The starting design was a nanobody, a single antibody domain of 123 residues, set against a YodC family protein from Pseudomonas, or possibly one domain of that protein.

Target sequence: MRNILKGDVVRLKSGGPLMTVGNLKDQRAVLGFSASTFAFCQWFENEQLMERWFDSAALQPADHDTQETPRL

Starting nanobody: QVQLQESGGGLVQAGGSLRLTCALSERINDNFVLGWFRQPPGKEREFVASLIVIIGSTHYTDSVKGRFTISRDNAENTLYLQMNSLKTEDTAVYYCAAVKFSDDNPNDLKTYWGQGTQVTVSS

Predicted structure:
């Protein structure tokens, strides 16, 4: 399983827009929750910057890597 | 430090409802994970419900799923436990708990407990 890092491009496993990971926050197991990593994700919606924390378990990497493929 | 004060306990008949309130001495923010525990007579303290503030996720022990609801009120710095369809086995001292994480270090945390409020469910 791949770790999510700052700068990664991700999306919700259920679909939706591509988002950039701007920050990460680890949380130890507490109060009945397993240990988790939360990701602060950024994306645009109707030309507004949206920002939200997500559980990284709900995120998947976009099907791309650091390679750039030129567009014509 | 964070101070917690429970209220809303009491005596209620089986099948009844009760709402517990936990007042926090500071503003609830994304660095909190909040929860409810209970200690039945003669038993160890056991987990009931919890809420991760940063993402809004909740978790419940199996015996209370569908009957209890954990929630919060951001304006009042307050944690709630709505208890419906109460059973005699729900009789316990109920404790609220708060885990506060550091802004700088997610592994640096402090845990705070309230004094407890008695809930007694009669048949």
């Amino acid at each position: 399983m791949r770790n999510i890092l700052k700068g990664d491009v991700v999306r919700l496993k259920s679909g939706g827009p591509l988002m950039t990971v701007g920050n990460l926050k680890d949380q130890r197991a507490v109060l009945g929750f397993s240990a988790s990593t939360f990701a602060f994700c950024q994306w645009f919606e109707n030309e507004q910057l949206m920002e939200r924390w997500f559980d990284s378990a709900a995120l998947q990497p976009a099907d791309h890597d650091t390679q750039e493929t030129p567009r014509l | 430090q964070v101070q917690l004060q429970e209220s809303g306990g009491g005596l209620v008949q089986a099948g009844g409802s009760l709402r517990l309130t936990c007042a926090l001495s500071e503003r609830i923010n994304d660095n909190f994970v909040l929860g409810w525990f209970r200690q039945p007579p003669g038993k160890e303290r056991e987990f009931v419900a919890s809420l991760i503030v940063i993402i809004g996720s909740t978790h419940y022990t199996d015996s209370v799923k569908g009957r209890f609801t954990i929630s919060r009120d951001n304006a009042e710095n307050t944690l709630y436990l709505q208890m419906n369809s109460l059973k005699t086995e729900d009789t316990a001292v109920y404790y609220c708990a708060a885990v506060k994480f550091s802004d700088d270090n997610p592994n640096d945390l402090k845990t705070y407990w309230g004094q407890g409020t008695q809930v007694t469910v009669s048949s």

Residues are numbered sequentially along each chain, not by an antibody scheme. All structures here were computed, and every effect on binding is a prediction drawn from them, not a measurement.

The nanobody sat around a target loop containing Val30, Leu31, Gly32 and Phe33. Its Val33, Ser50, His59 and Val99 lined this loop, along with framework residues Phe37 and Phe47. Ile52, Ile54 and Ile55 of CDR2 covered an aromatic patch around the target's Phe38 and Trp53. On the more polar side, Asn31 of CDR1 hydrogen-bonded to target Lys25, while Phe101 and Leu109 of CDR3 met target Gln27 and Arg28, respectively.

The first mutant combined N31W and S50F, and it ranked worse than the start. Binder Asn31 and Ser50 had made hydrogen bonds to the target's Lys25 and Leu31 backbone, respectively. With large aromatics in their place, the model could not position the nanobody reliably. Crowding or lost hydrogen bonds could be responsible, at either site.

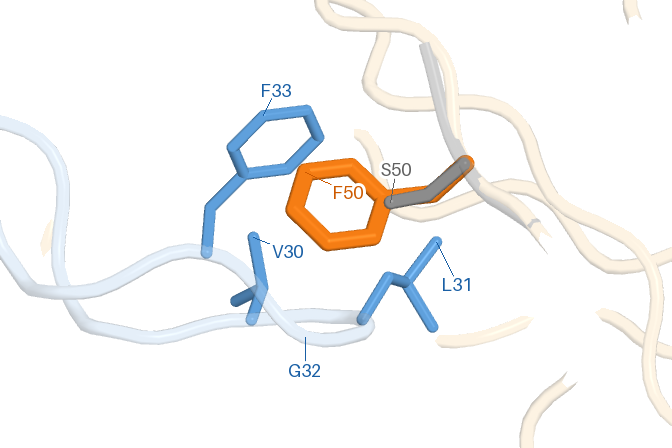
S50F laid onto the earlier pose near target Val30, Leu31, Gly32 and Phe33, with the old side chain gray, the new one orange and target residues blue. Only one of the repeated predictions is pictured each time, with dashes for its possible hydrogen bonds; the text goes by what most predictions agree on, which may be fewer bonds.

Together, I54P and I55L were predicted to impair binding. Both CDR2 isoleucines had rested on the target's Phe38 and Trp53, and this mutant also lacked a trustworthy pose. Proline restricts the backbone and may have distorted the loop, but its effect cannot be separated from that of the leucine.

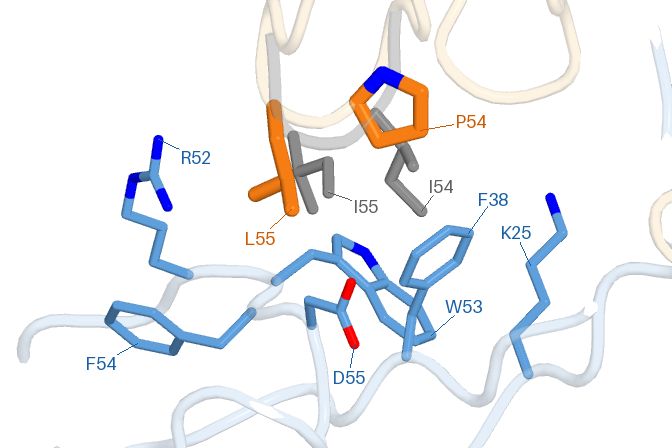
I54P and I55L laid onto the earlier pose, near target Phe38, Trp53 and Phe54.

D30H, in CDR1, ranked about the same as the start. The aspartate had only grazed target Lys25, whereas the histidine lay against it. That closer fit brought no clear gain, and the edit was not kept.

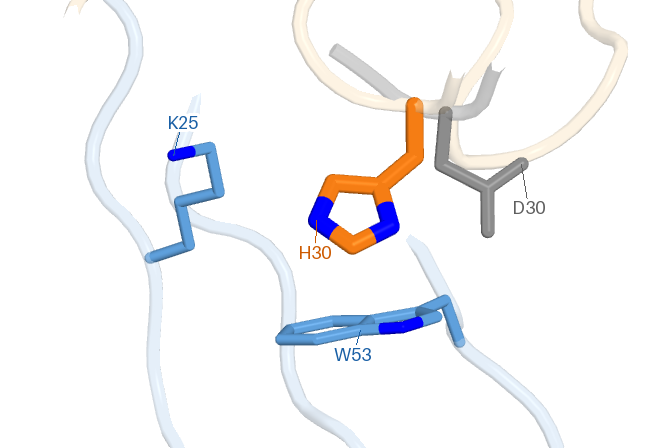
D30H beside target Lys25 and Trp53.

The pair H59S and F101D was computed to be roughly neutral. Binder position 59 kept its contact with target Phe33 but lost Gly32. At 101, a ring lying on target Gln27 and Val30 gave way to an aspartate that just brushed Lys25 and Arg28. An acid near these basic residues may have offset the lost packing. The starting design stayed in place.

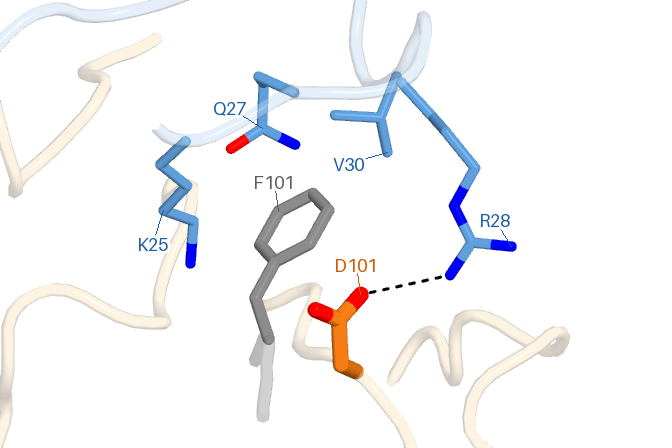
F101D with target Lys25, Gln27, Arg28 and Val30.

I52L was predicted to improve binding, and this mutant became the best design so far. Like the isoleucine, the CDR2 leucine touched target Phe33 and Phe38, and elsewhere binder Asp30 gained a hydrogen bond to target Trp53. Leucine branches farther from the backbone, which may have let the nanobody settle more comfortably against the two rings.

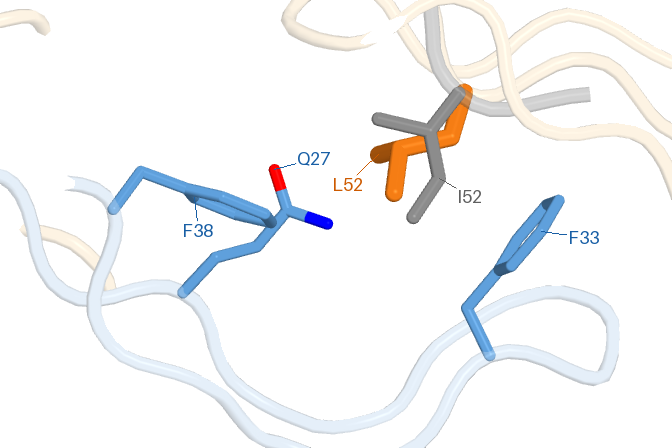
I52L with target Gln27, Phe33 and Phe38.

On that Leu52 design, I54L ranked worse. The isoleucine had reached target Lys25, Phe38 and Trp53, but leucine kept only the aromatics. Binder Asp30 also lost its hydrogen bonds to target Lys25 and Trp53. Isoleucine's particular shape seems to help seat the neighboring CDR1.

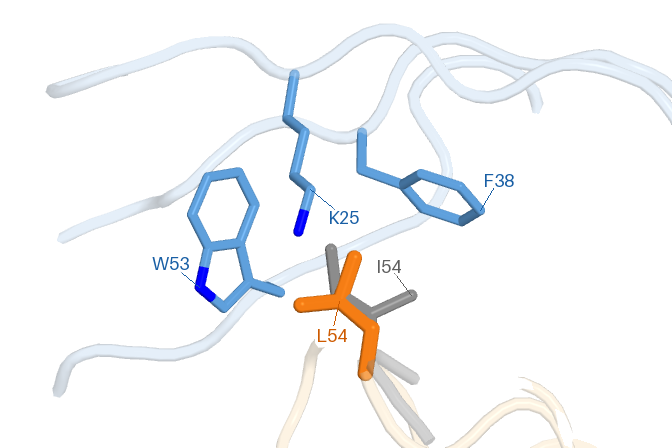
I54L with target Lys25, Phe38 and Trp53.

I55T made the nanobody less likely to bind, by the model. Binder Ile55 had covered target Phe38, Trp53 and Phe54, with a backbone hydrogen bond to Arg52. Threonine retained only the Phe38 contact, and was probably too small and polar to cover this patch.

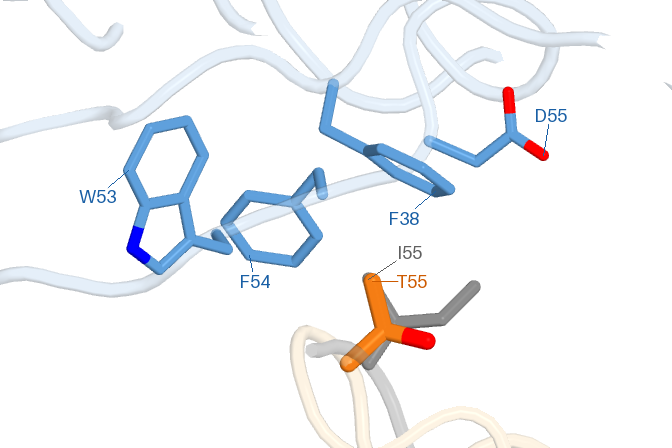
I55T with target Phe38, Trp53, Phe54 and Asp55.

With N107L, the ranking hardly moved. Asparagine and leucine alike only skimmed target Arg28 from this CDR3 position, so the added hydrophobic surface apparently found little to rest on.

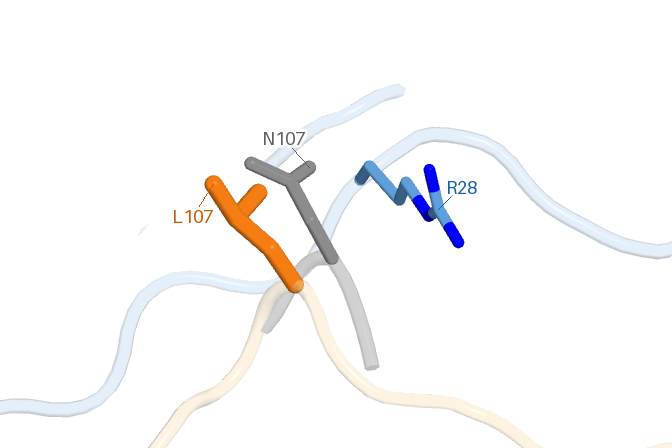
N107L beside target Arg28.

V33Y was inferior by the score to the Leu52 design. The CDR1 valine had nestled among target Val30, Leu31 and Phe33, and with tyrosine the placement of the nanobody became uncertain. A large ring probably does not fit where the target loop comes this close.

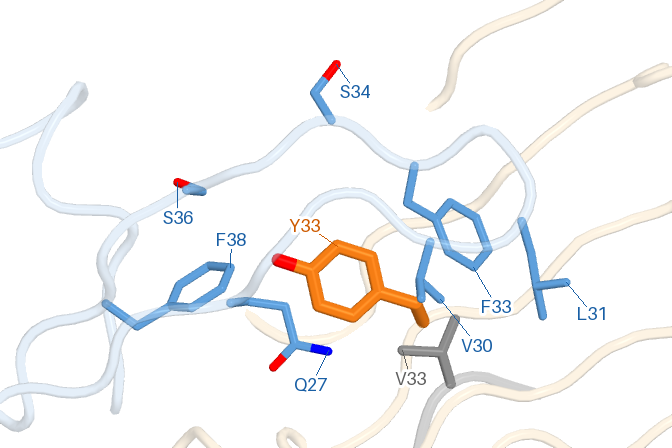
V33Y among target residues including Val30, Leu31 and Phe33.

I55Y was computed to be unfavorable. The tyrosine touched target Phe38, Phe54 and Asp55 but gave up Trp53 and the backbone hydrogen bond to Arg52. Binder Leu52 picked up target Gln27, while Asp30 lost its bond to target Lys25 and Ser57 slipped off target Phe33. Taken with the threonine result, this suggests that position 55 needs isoleucine's fit more than sheer bulk.

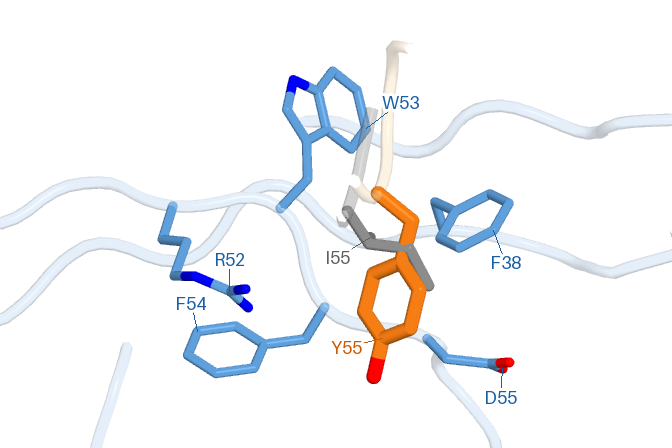
I55Y with target Phe38, Arg52, Trp53, Phe54 and Asp55.

S57L came out level with the best design so far. Serine and leucine both met target Phe33 from this CDR2 position, and the larger side chain found no additional partner.

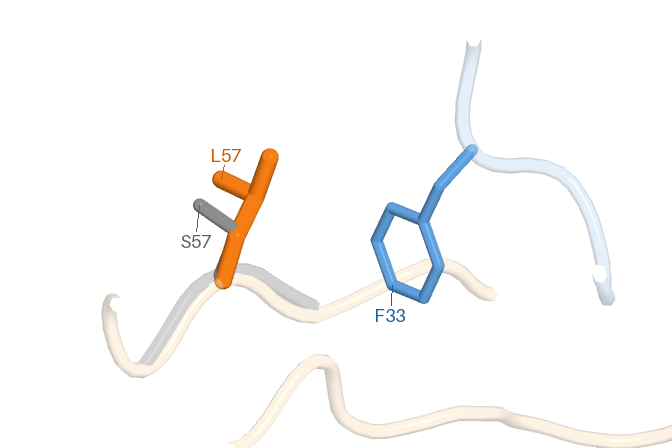
S57L beside target Phe33.

S50G was predicted to leave binding essentially unchanged. Glycine gave up the serine's hydrogen bond to the target's Leu31 backbone and most of its packing. Binder Ser57 also left target Phe33, while framework Phe47 gained contact with target Leu31. The hydrogen bond therefore looked dispensable, perhaps because the framework compensated.

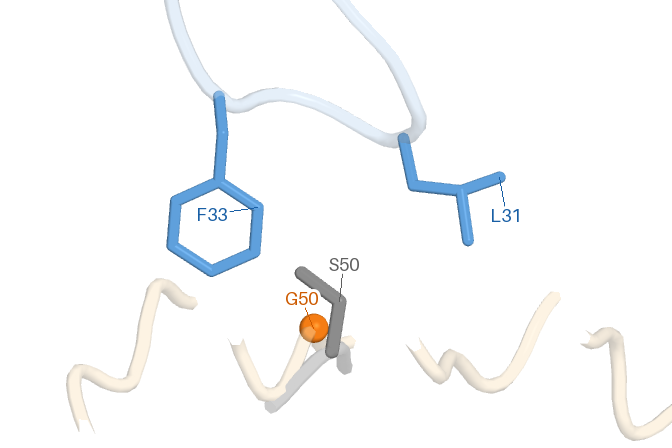
S50G with target Leu31 and Phe33.

Combining S50G with V99I also made little difference to the ranking. Glycine again only grazed target Phe33, and binder Ser57 again lost that ring. In CDR3, isoleucine met target Val30 and Leu31 just as valine had. The best design so far still carried only I52L.

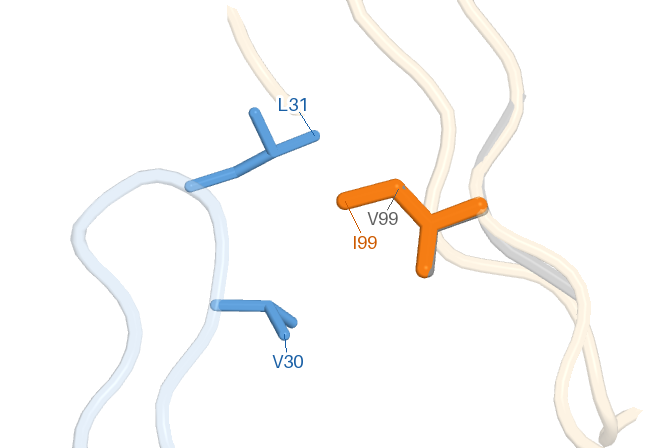
V99I with target Val30 and Leu31.

D30H together with N105D ranked far better, and both edits were carried forward. Binder Asp30 had hydrogen-bonded to target Lys25 and Trp53; histidine instead packed against both, as a flat ring can against a lysine's carbon chain and an indole. Position 105 in CDR3 had no lasting target contact before or after, but nearby Ser102 gained a backbone hydrogen bond to target Lys25. Since D30H alone had been neutral on the starting design, the gain may depend on Leu52, on Asp105 or on the combination.

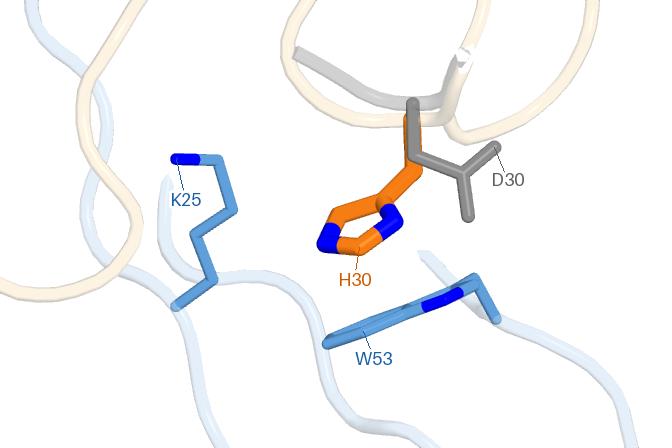
D30H with target Lys25 and Trp53.

Against this new best design, S50M was predicted to impair binding severely. Methionine still touched target Leu31 and Phe33, but the hydrogen bond was gone, and binder Val33 lost target Val30 and Leu31. Glycine had been tolerated without that bond, so bulk is the likelier cause: the longer side chain may have pushed the target loop away.

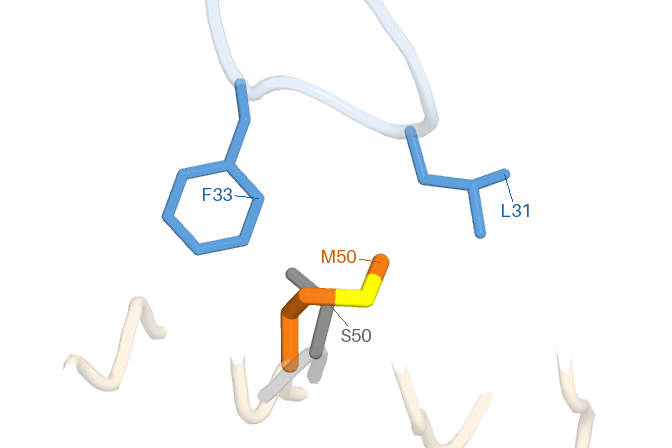
S50M with target Leu31 and Phe33.

L109Y proved superior by the score and joined the best design so far. Both side chains lay against target Arg28 from CDR3, so no new partner explains the gain. An aromatic face can stack on arginine's flat, positively charged end, which may make tyrosine the better match.

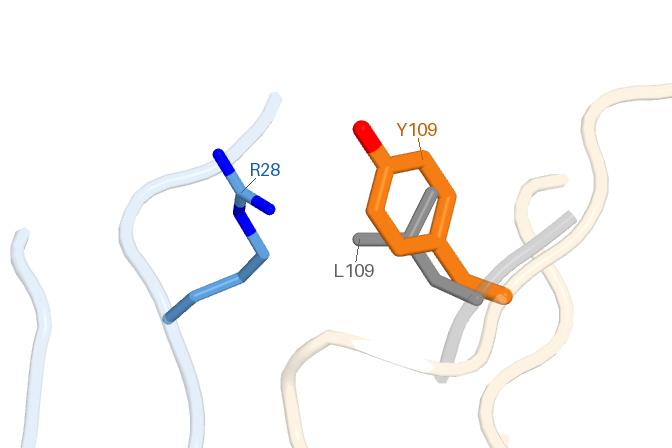
L109Y beside target Arg28.

On the Tyr109 design, V33Y was far less likely to bind, by the model. The valine's contacts with target Val30, Leu31 and Phe33 again gave way to an unreliable pose. Seeing this on two backgrounds strengthens the inference that the site is too tight for tyrosine.

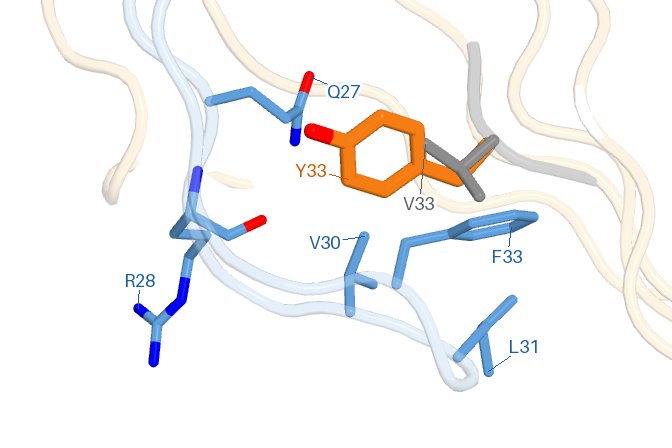
V33Y laid onto the earlier pose, near target Val30, Leu31 and Phe33.

The mutant with L51N and F101M ranked far worse. Binder position 51 only brushed target Phe33 either way. At 101, methionine kept target Gln27 and Arg28 but lost Val30. Binder Ser50 also lost target Phe33, while Phe47 gained target Leu31. Phe101 had been replaced earlier, alongside H59S, without a net cost, so a disturbance of CDR2 by Asn51 is plausible, though neither edit was tested alone.

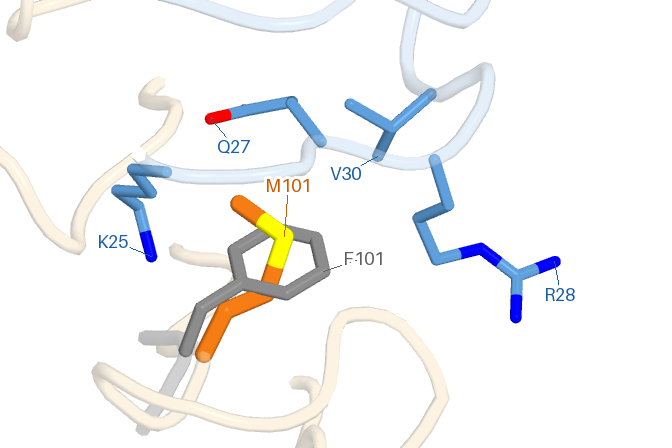
F101M with target Lys25, Gln27, Arg28 and Val30.

V99F was computed to be neither favorable nor unfavorable, and was not kept. Phenylalanine met the same target residues as valine, Val30 and Leu31. This position seems to have room for larger hydrophobic side chains without rewarding them.

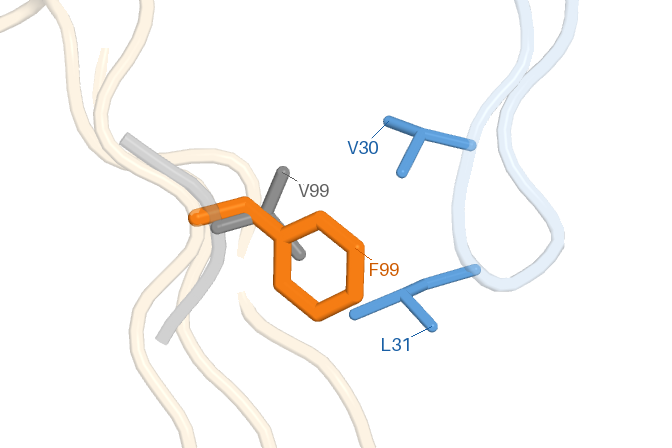
V99F with target Val30 and Leu31.

The best design overall carried D30H, I52L, N105D and L109Y. It ranked far better than the start, and its interface was modeled with confidence.

Final nanobody: QVQLQESGGGLVQAGGSLRLTCALSERINHNFVLGWFRQPPGKEREFVASLLVIIGSTHYTDSVKGRFTISRDNAENTLYLQMNSLKTEDTAVYYCAAVKFSDDDPNDYKTYWGQGTQVTVSS

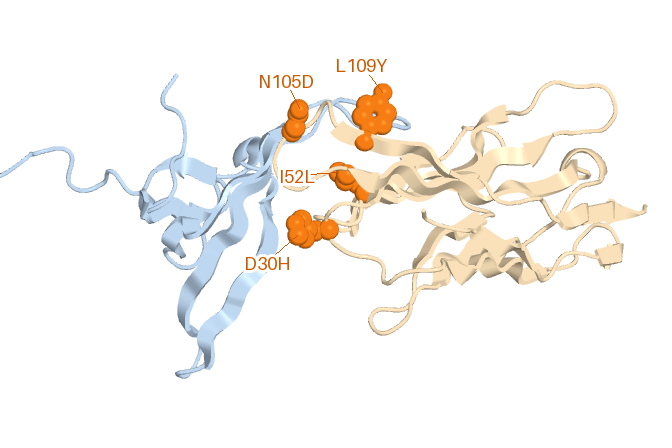
The final complex, with the target pale blue, the binder pale orange and side chains that differ from the start shown as orange spheres.

Around the target's Val30 to Phe33 loop, the predictions favor a close fit by small side chains: valine at binder position 33, and serine or glycine at 50. Tyrosine at 33 and methionine at 50 are the clearest things to avoid. Binder positions 57 and 99 accepted larger hydrophobic residues, but gained nothing from them.

On the target's aromatic patch of Phe33, Phe38, Trp53 and Phe54, the predictions favor branched aliphatic side chains of specific shape: leucine at binder position 52 and isoleucine at 54 and 55. Even leucine at 54 was a setback, as were threonine and tyrosine at 55.

On the polar side, they favor tyrosine at binder position 109 against target Arg28, and histidine at 30 against target Lys25 and Trp53, the latter only as seen with Leu52 and Asp105. Binder Asn31 and Ser102 supplied hydrogen bonds to target Lys25 in the final model, and Phe101 covered target Gln27, Arg28 and Val30. Keeping those, along with Leu51, is the cautious choice, although their individual contributions were never isolated.